# Designing a minibinder for ribosomal protein uS10

The target is small ribosomal subunit protein uS10.

Target sequence: MATLQQQKIRIRLKAFDRRLLDTSCDRIVETANRTNATAIGPIPLPTRRRIYCVLRSPHVDKDSREHFETRTHRRIIDIYQPSSKTIDALMKLDLPAGVDIEVKL

Starting binder sequence: GEVSPAALERLEIYVDTIIEEGLEDSKEDLAKLAESGAYRRLFETAEGVDPEAARERREWLEKNMDEDELEVFMELFLEKYREWLAAQ

Predicted starting complex, target first:
Amino acid sequence: MATLQQQKIRIRLKAFDRRLLDTSCDRIVETANRTNATAIGPIPLPTRRRIYCVLRSPHVDKDSREHFETRTHRRIIDIYQPSSKTIDALMKLDLPAGVDIEVKL
Amino acid sequence: GEVSPAALERLEIYVDTIIEEGLEDSKEDLAKLAESGAYRRLFETAEGVDPEAARERREWLEKNMDEDELEVFMELFLEKYREWLAAQ
Repeated sequence: MATLQQQKIRIRLKAFDRRLLDTSCDRIVETANRTNATAIGPIPLPTRRRIYCVLRSPHVDKDSREHFETRTHRRIIDIYQPSSKTIDALMKLDLPAGVDIEVKL
Repeated sequence: GEVSPAALERLEIYVDTIIEEGLEDSKEDLAKLAESGAYRRLFETAEGVDPEAARERREWLEKNMDEDELEVFMELFLEKYREWLAAQ
């Protein structure tokens, strides 16, 4: 029966630091709950792994190459029935550097 | 096991979200894992593939669903993933 239950905000979060990401997600969920909206999540998406190779210096031979791995952790939070208060609070929320947020209405 | 209608709706949201958002960014890797059945093992115990990712998923699963709900979640995921593949 949820045909006119309508408003949903989807928040996509990405970060290299898992702890920063999880802390940011907790703050978003707390903000939604405090403003009487319903938060679903955080839902962990598969971690995106990238492997790349970097030469240390042009003066060093190719055998000195190093391999680096980055992991981008991802979460989705859906917020149902957000009020204008919810949206205002989310817009004012200070999140640490290193957490990338995308809001989809 | 059997789950309540409310739990089923929640599990469907989880599955739909992972397929919609997870496949968008890591489409080839996820499709390969799901097609091989390895993705199901990653949700259960895929320690040999990527232990940190497997641990993260196991912790989330244990926090958010009981054993009956987990079985339904895994079946829903495979079913909806196959539907997604067929629609490509």

Every structure and binding effect described here is a computed estimate, not a measurement.

## 1. T17I, E35D and W60F

Together, T17I, E35D and W60F are predicted to render the binder more potent. In the binder's helix 1, T17 hydrogen-bonds to target R10 and rests against target I43 and I76. Isoleucine gives up the hydrogen bond, keeps the packing and also reaches target D78, while binder Y14 gains contact with target I40. A nonpolar side chain plausibly suits this isoleucine-rich patch.

In helix 4, F60 covers target I43 and P44 as W60 does, but lacks its hydrogen bond to the backbone of target P42. Position 35, in helix 2, makes no lasting contact. The credit cannot be divided here, and all three changes enter the running best.

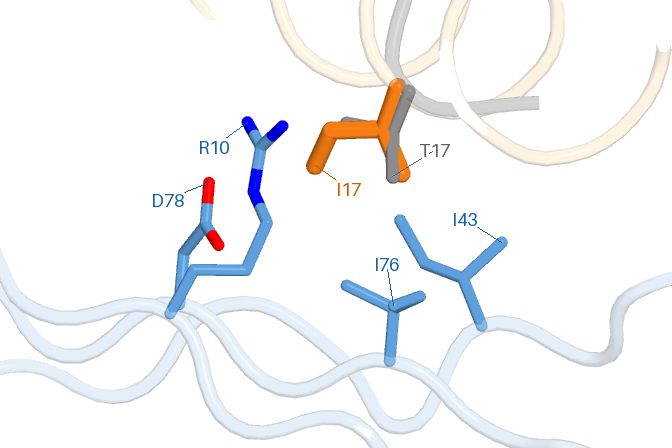
T17I, with the old side chain in gray, the new one in orange, and target R10, I43, I76 and D78 in blue. These views use one predicted model apiece and draw its polar contacts as dashes; the description keeps to bonds found in a majority of the models.

## 2. I17T, E47P and E79K

The predicted binding outlook for I17T with E47P and E79K is negative. Threonine recovers the hydrogen bond to target R10 and loses the contact with target D78. Binder positions 47, in a loop, and 79, in helix 5, have no stable contacts before or after. This hints that nonpolar packing at position 17 is worth more than the hydrogen bond, although the other changes may contribute.

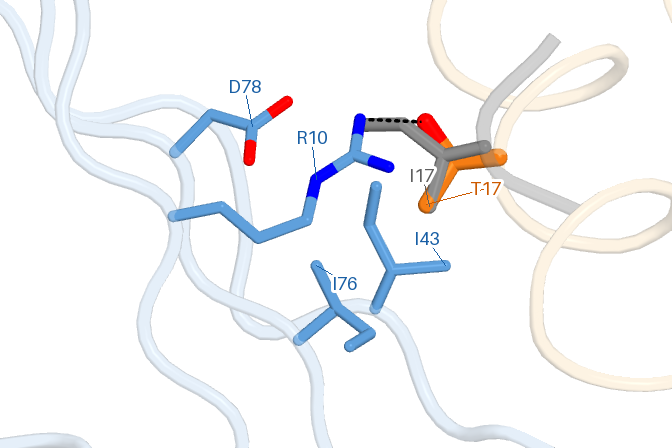
I17T beside target R10, I43, I76 and D78.

## 3. I17T, K32A and L78I

What I17T, K32A and L78I produce is much weaker predicted binding. The mutant cannot be placed reliably on the target, so its contacts are unknown. In the running best, neither K32 in helix 2 nor L78 in helix 5 steadily engages the target. That makes the loss of I17 the natural suspect, though an effect on the binder's fold is possible.

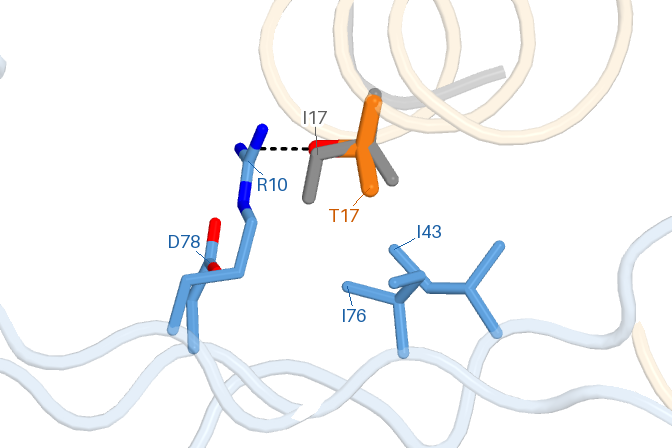
I17T with target R10, I43, I76 and D78.

## 4. I17T

In the I17T mutant, predicted recognition of the target is far poorer, and no dependable binding arrangement emerges. This isolates binder position 17. Threonine and isoleucine both branch at the beta carbon, but threonine is smaller and carries a hydroxyl. The likely lesson is that target I43 and I76 favor isoleucine's larger hydrocarbon surface.

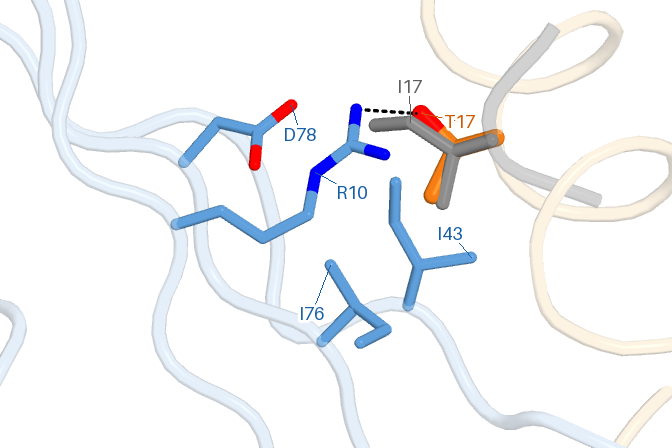
I17T and nearby target residues R10, I43, I76 and D78.

## 5. I17T, K32A and E47P

Combining I17T, K32A and E47P is expected to render the binder far less potent. Its position on the target is again uncertain. Of the replaced residues, only I17 has stable contacts, with target I43, I76 and D78. Since I17T alone causes a large drop, this mutant says little about the other two changes.

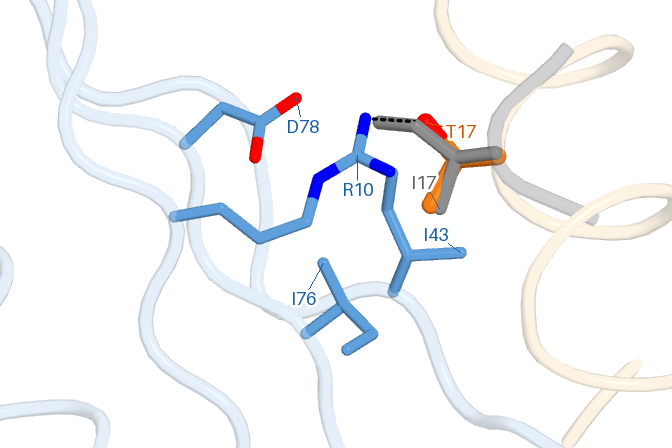
Close-up of I17T, showing target R10, I43, I76 and D78.

## 6. E47P

For E47P alone, the computed binding outlook is negative, and the mutant has no trustworthy placement. Binder E47 has no lasting partner on the target, so contacts do not explain the result. Proline restricts the backbone and might distort this loop.

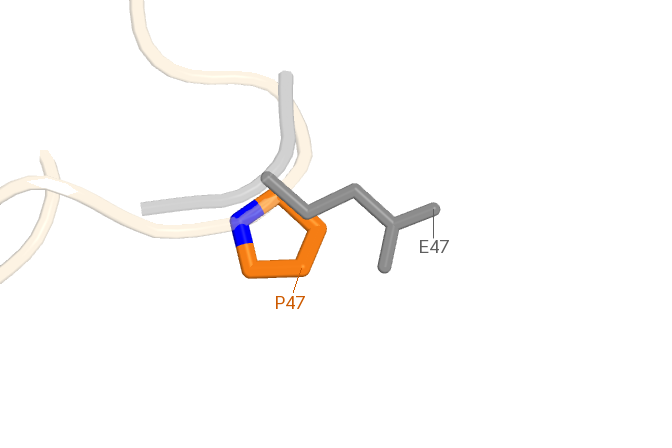
E47P overlaid on the earlier design's pose, with no target residue near enough to draw.

## 7. E52L

What E52L produces is weaker modelled binding. In helix 4 of the running best, E52 lies against target R18 and forms salt bridges with it and target R71. Leucine cannot pair with those charges, and the mutant's binding arrangement is unresolved. An acidic side chain appears better suited to these arginines, and E52 stays.

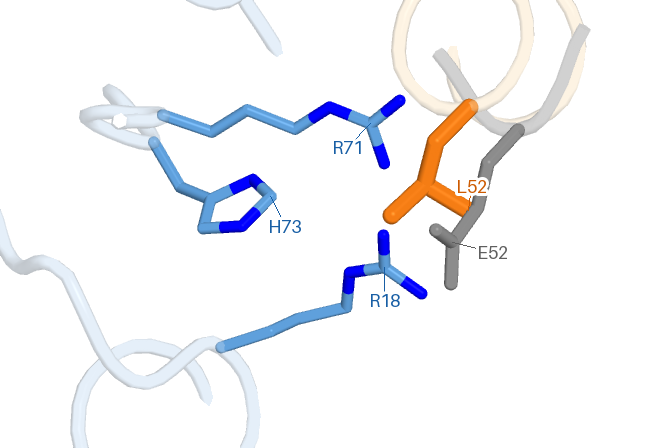
E52L overlaid on the earlier design's pose, with target R18, R71 and H73.

## 8. L23A, Y39K and R41A

In the mutant carrying L23A, Y39K and R41A, predicted recognition is better. Binder position 23 is in helix 1, and positions 39 and 41 are in helix 3. None holds a stable target contact before or after, so the contacts offer no explanation. The changes might alter how the helices settle together. All three join the running best.

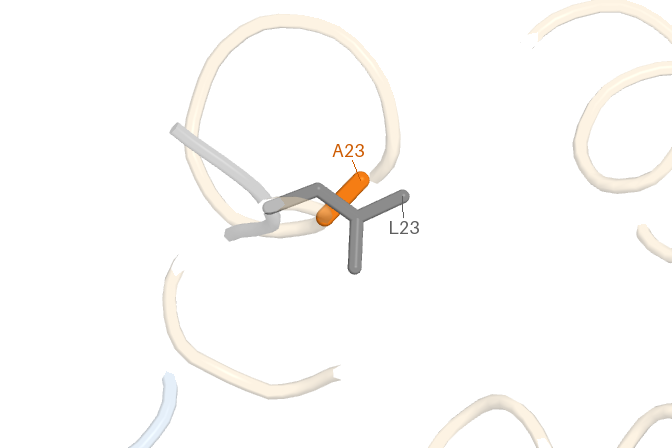
L23A, with no target residue close enough to show.

## 9. Y14L, D25W and R55E

Y14L, D25W and R55E are predicted to render the binder much less potent. In helix 1, L14 retains the tyrosine's contacts with target I40 and I43. W25 leans on target P46, but sacrifices the aspartate's salt bridges with target R48 and R74.

In helix 4, R55E removes a positive charge from beside target R18, which gains a salt bridge with binder E59. Meanwhile, binder D50 loses its bridge to target R71. The lost charge pairs probably outweigh the gains, though no single change is isolated.

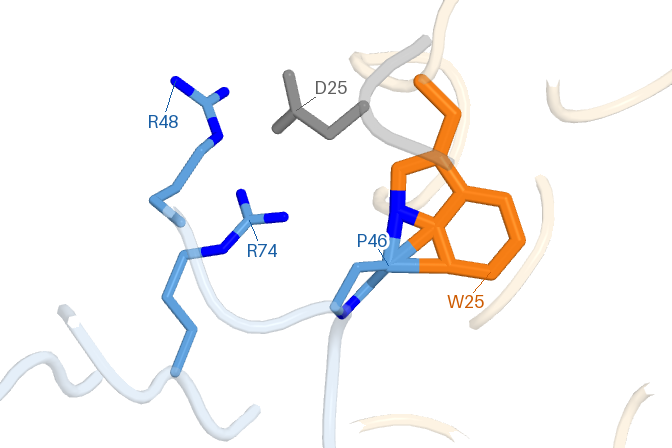
D25W with target P46, R48 and R74.

## 10. E9D, E21Q and E56H

The predicted outlook for E9D, E21Q and E56H is strongly negative, with no reliable bound structure. In the running best, E9 touches target L4, and E56 in helix 4 pairs with target R75. Binder E21, in helix 1, both forms salt bridges with target R10 and R12 and nestles against them and target L45 and I76.

Aspartate shortens position 9, glutamine keeps the size of E21 without its charge, and histidine removes the acid at position 56. Losing negative charge opposite arginines is a plausible cause.

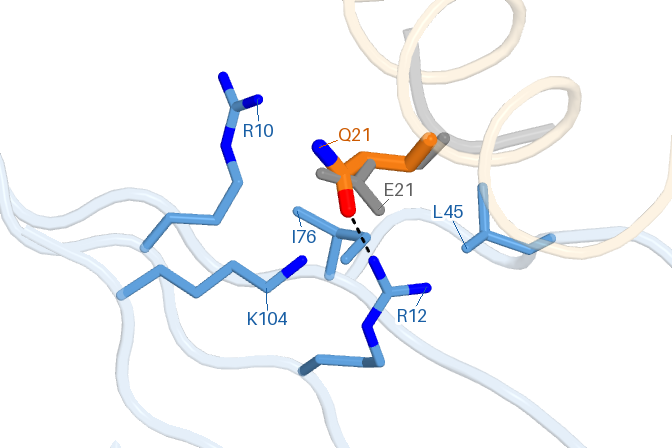
E21Q among target R10, R12, L45, I76 and K104.

## 11. E12R, A38K and R58K

What E12R, A38K and R58K produce is tighter predicted binding. They sit in the binder's helix 1, a loop and helix 4, respectively. Neither the old nor the new residues consistently touch the target, leaving the gain unexplained. Notice that the binder becomes more positive, so the apparent preference for acids seems local to the interface. All three changes are carried forward.

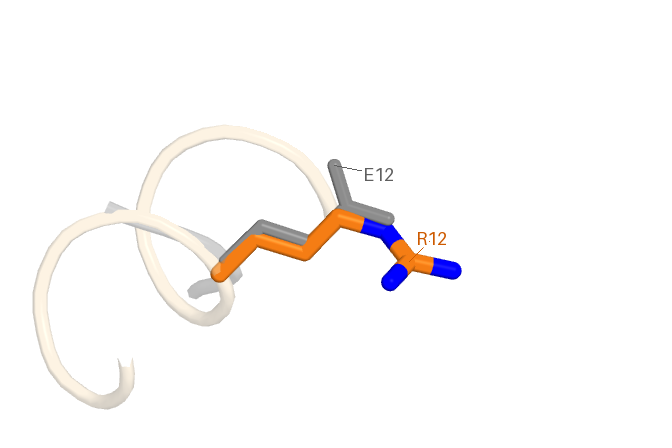
E12R, with no target residue within drawing range.

## 12. E20D, E52L and R55S

With E20D, E52L and R55S, modelled recognition of the target is far poorer. In helix 1, D20 preserves the glutamate's salt bridge with target R10. L52 trades salt bridges with target R18 and R71 for contact with target H73, and binder S26 loses its contact with target P46.

S55 removes the like charge near target R18, but any relief is insufficient. E52L is unfavorable alone and probably explains part of this larger drop.

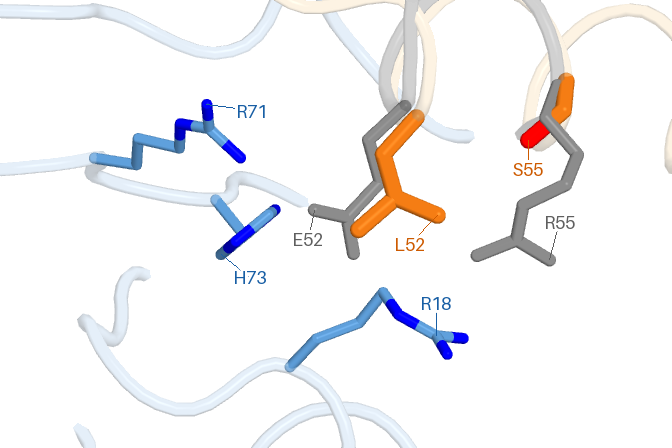
E52L and R55S with target R18, R71 and H73.

## 13. L30F

L30F is predicted to render the binder more potent. In helix 2, L30 has no persistent target contact, whereas phenylalanine reaches P46 in a target loop. Aromatic rings often stack well against proline, which may explain the gain. It comes despite lost packing between binder I13 and target Y80, and between binder D25 and target R74. L30F joins the running best.

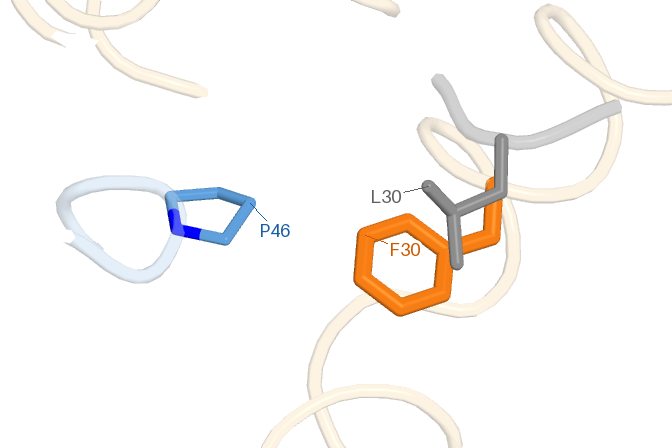
L30F beside target P46.

## 14. Y14R, V49F and E56H

The computed outlook for Y14R, V49F and E56H is strongly negative, and the mutant's placement is uncertain. Y14R puts a positive charge where tyrosine covers nonpolar target I40 and I43. V49F enlarges a loop residue that only grazes target R49.

E56H replaces a glutamate that now forms salt bridges with target R18 and R75 and hydrogen bonds with target T47 and H73. Any of these changes could contribute, with positions 14 and 56 having the most contacts to lose.

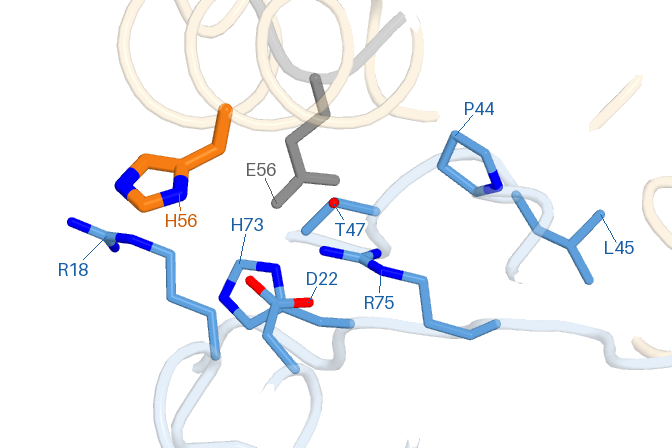
E56H with target R18, D22, P44, L45, T47, H73 and R75.

## 15. I17W, E21F and P51Y

What I17W, E21F and P51Y produce is much weaker expected binding, without a credible bound arrangement. Tryptophan may be too bulky for the space I17 fills against target I43 and I76. Phenylalanine cannot reproduce the salt bridges from binder E21 to target R10 and R12. Binder P51, in helix 4, only brushes target R49. The effects cannot be separated, but added aromatic surface is evidently no guarantee of improvement.

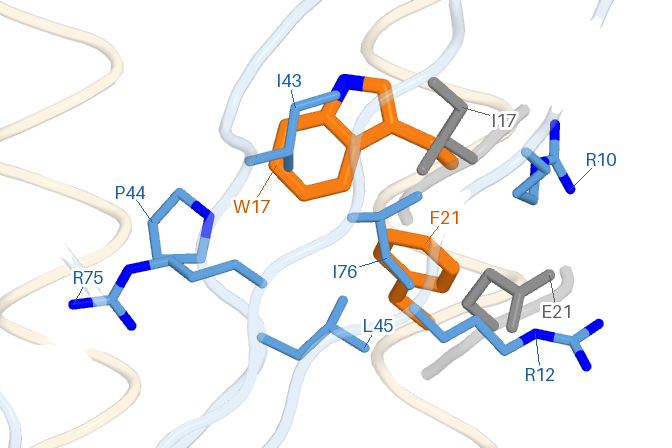
I17W and E21F overlaid on the earlier design's pose, with target R10, R12, I43, P44, L45, R75 and I76.

## 16. I17T, D35E and K39Y

In the mutant with I17T, D35E and K39Y, predicted recognition is far poorer, and the complex is poorly defined. All three changes restore starting residues. Binder D35 and K39 lack stable target contacts, while I17 rests on target I43, I76 and D78. The drop matches that of I17T alone, suggesting that the intervening gains have not made this isoleucine dispensable.

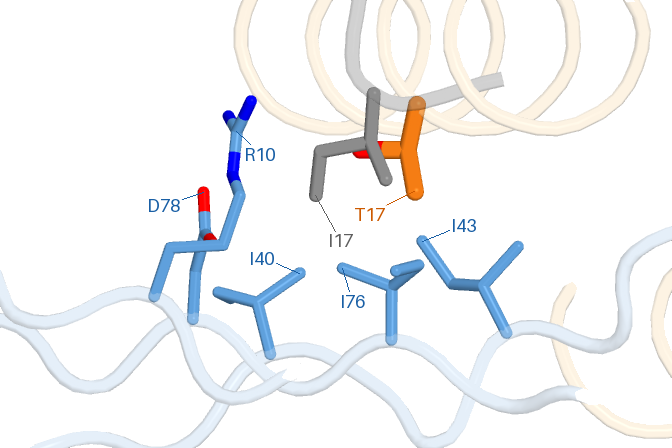
I17T overlaid on the earlier design's pose, with target R10, I40, I43, I76 and D78.

## 17. E56Y

E56Y is expected to render the binder less potent. Tyrosine settles against target P44, but gives up the glutamate's salt bridges with target R18 and R75 and its hydrogen bonds with target T47 and H73. As with L30F, a ring meets a proline, but here it displaces a polar network that is apparently worth more. E56 stays.

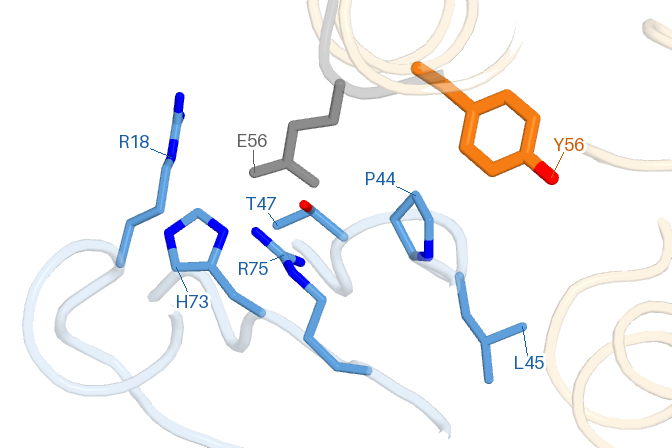
E56Y with target R18, P44, L45, T47, H73 and R75.

## The overall best design

The best design is mutant 13, which carries E12R, T17I, L23A, L30F, E35D, A38K, Y39K, R41A, R58K and W60F. It is predicted to bind far better than the starting binder, and its interface is modelled with confidence.

Final sequence: GEVSPAALERLRIYVDIIIEEGAEDSKEDFAKLADSGKKRALFETAEGVDPEAARERKEFLEKNMDEDELEVFMELFLEKYREWLAAQ

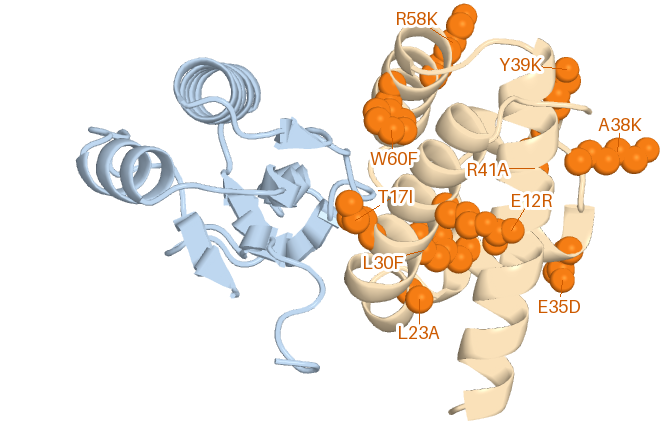
The final complex, with the target in pale blue, the binder in pale orange and side chains that differ from the start as orange spheres.

## What this target wants from a binder

The predictions favor nonpolar packing on target I40, I43, P44 and I76, supplied by binder I13, Y14, I17, I18 and F60. The clearest evidence is for isoleucine over threonine at position 17. An aromatic ring at position 30 extends the packing to target P46.

Around that patch, they favor acidic side chains facing the target's arginines. Binder E20 and E21 meet target R10, with E21 also reaching R12. Binder D25 meets target R48 and R74, binder D50 meets target R71, and binder E56 and E59 meet target R18, with E56 also reaching R75. Single changes support glutamate at positions 52 and 56, although E52 is not among the final modelled contacts. The case for the other acids rests on contacts or combined changes.

The predictions argue against exchanging these acids for uncharged or bulky groups, placing threonine at position 17, or putting proline at position 47. Tryptophan at position 17 and arginine at position 14 are also suspect, though neither is tested alone. Added positive charge appears acceptable at positions that do not contact the target.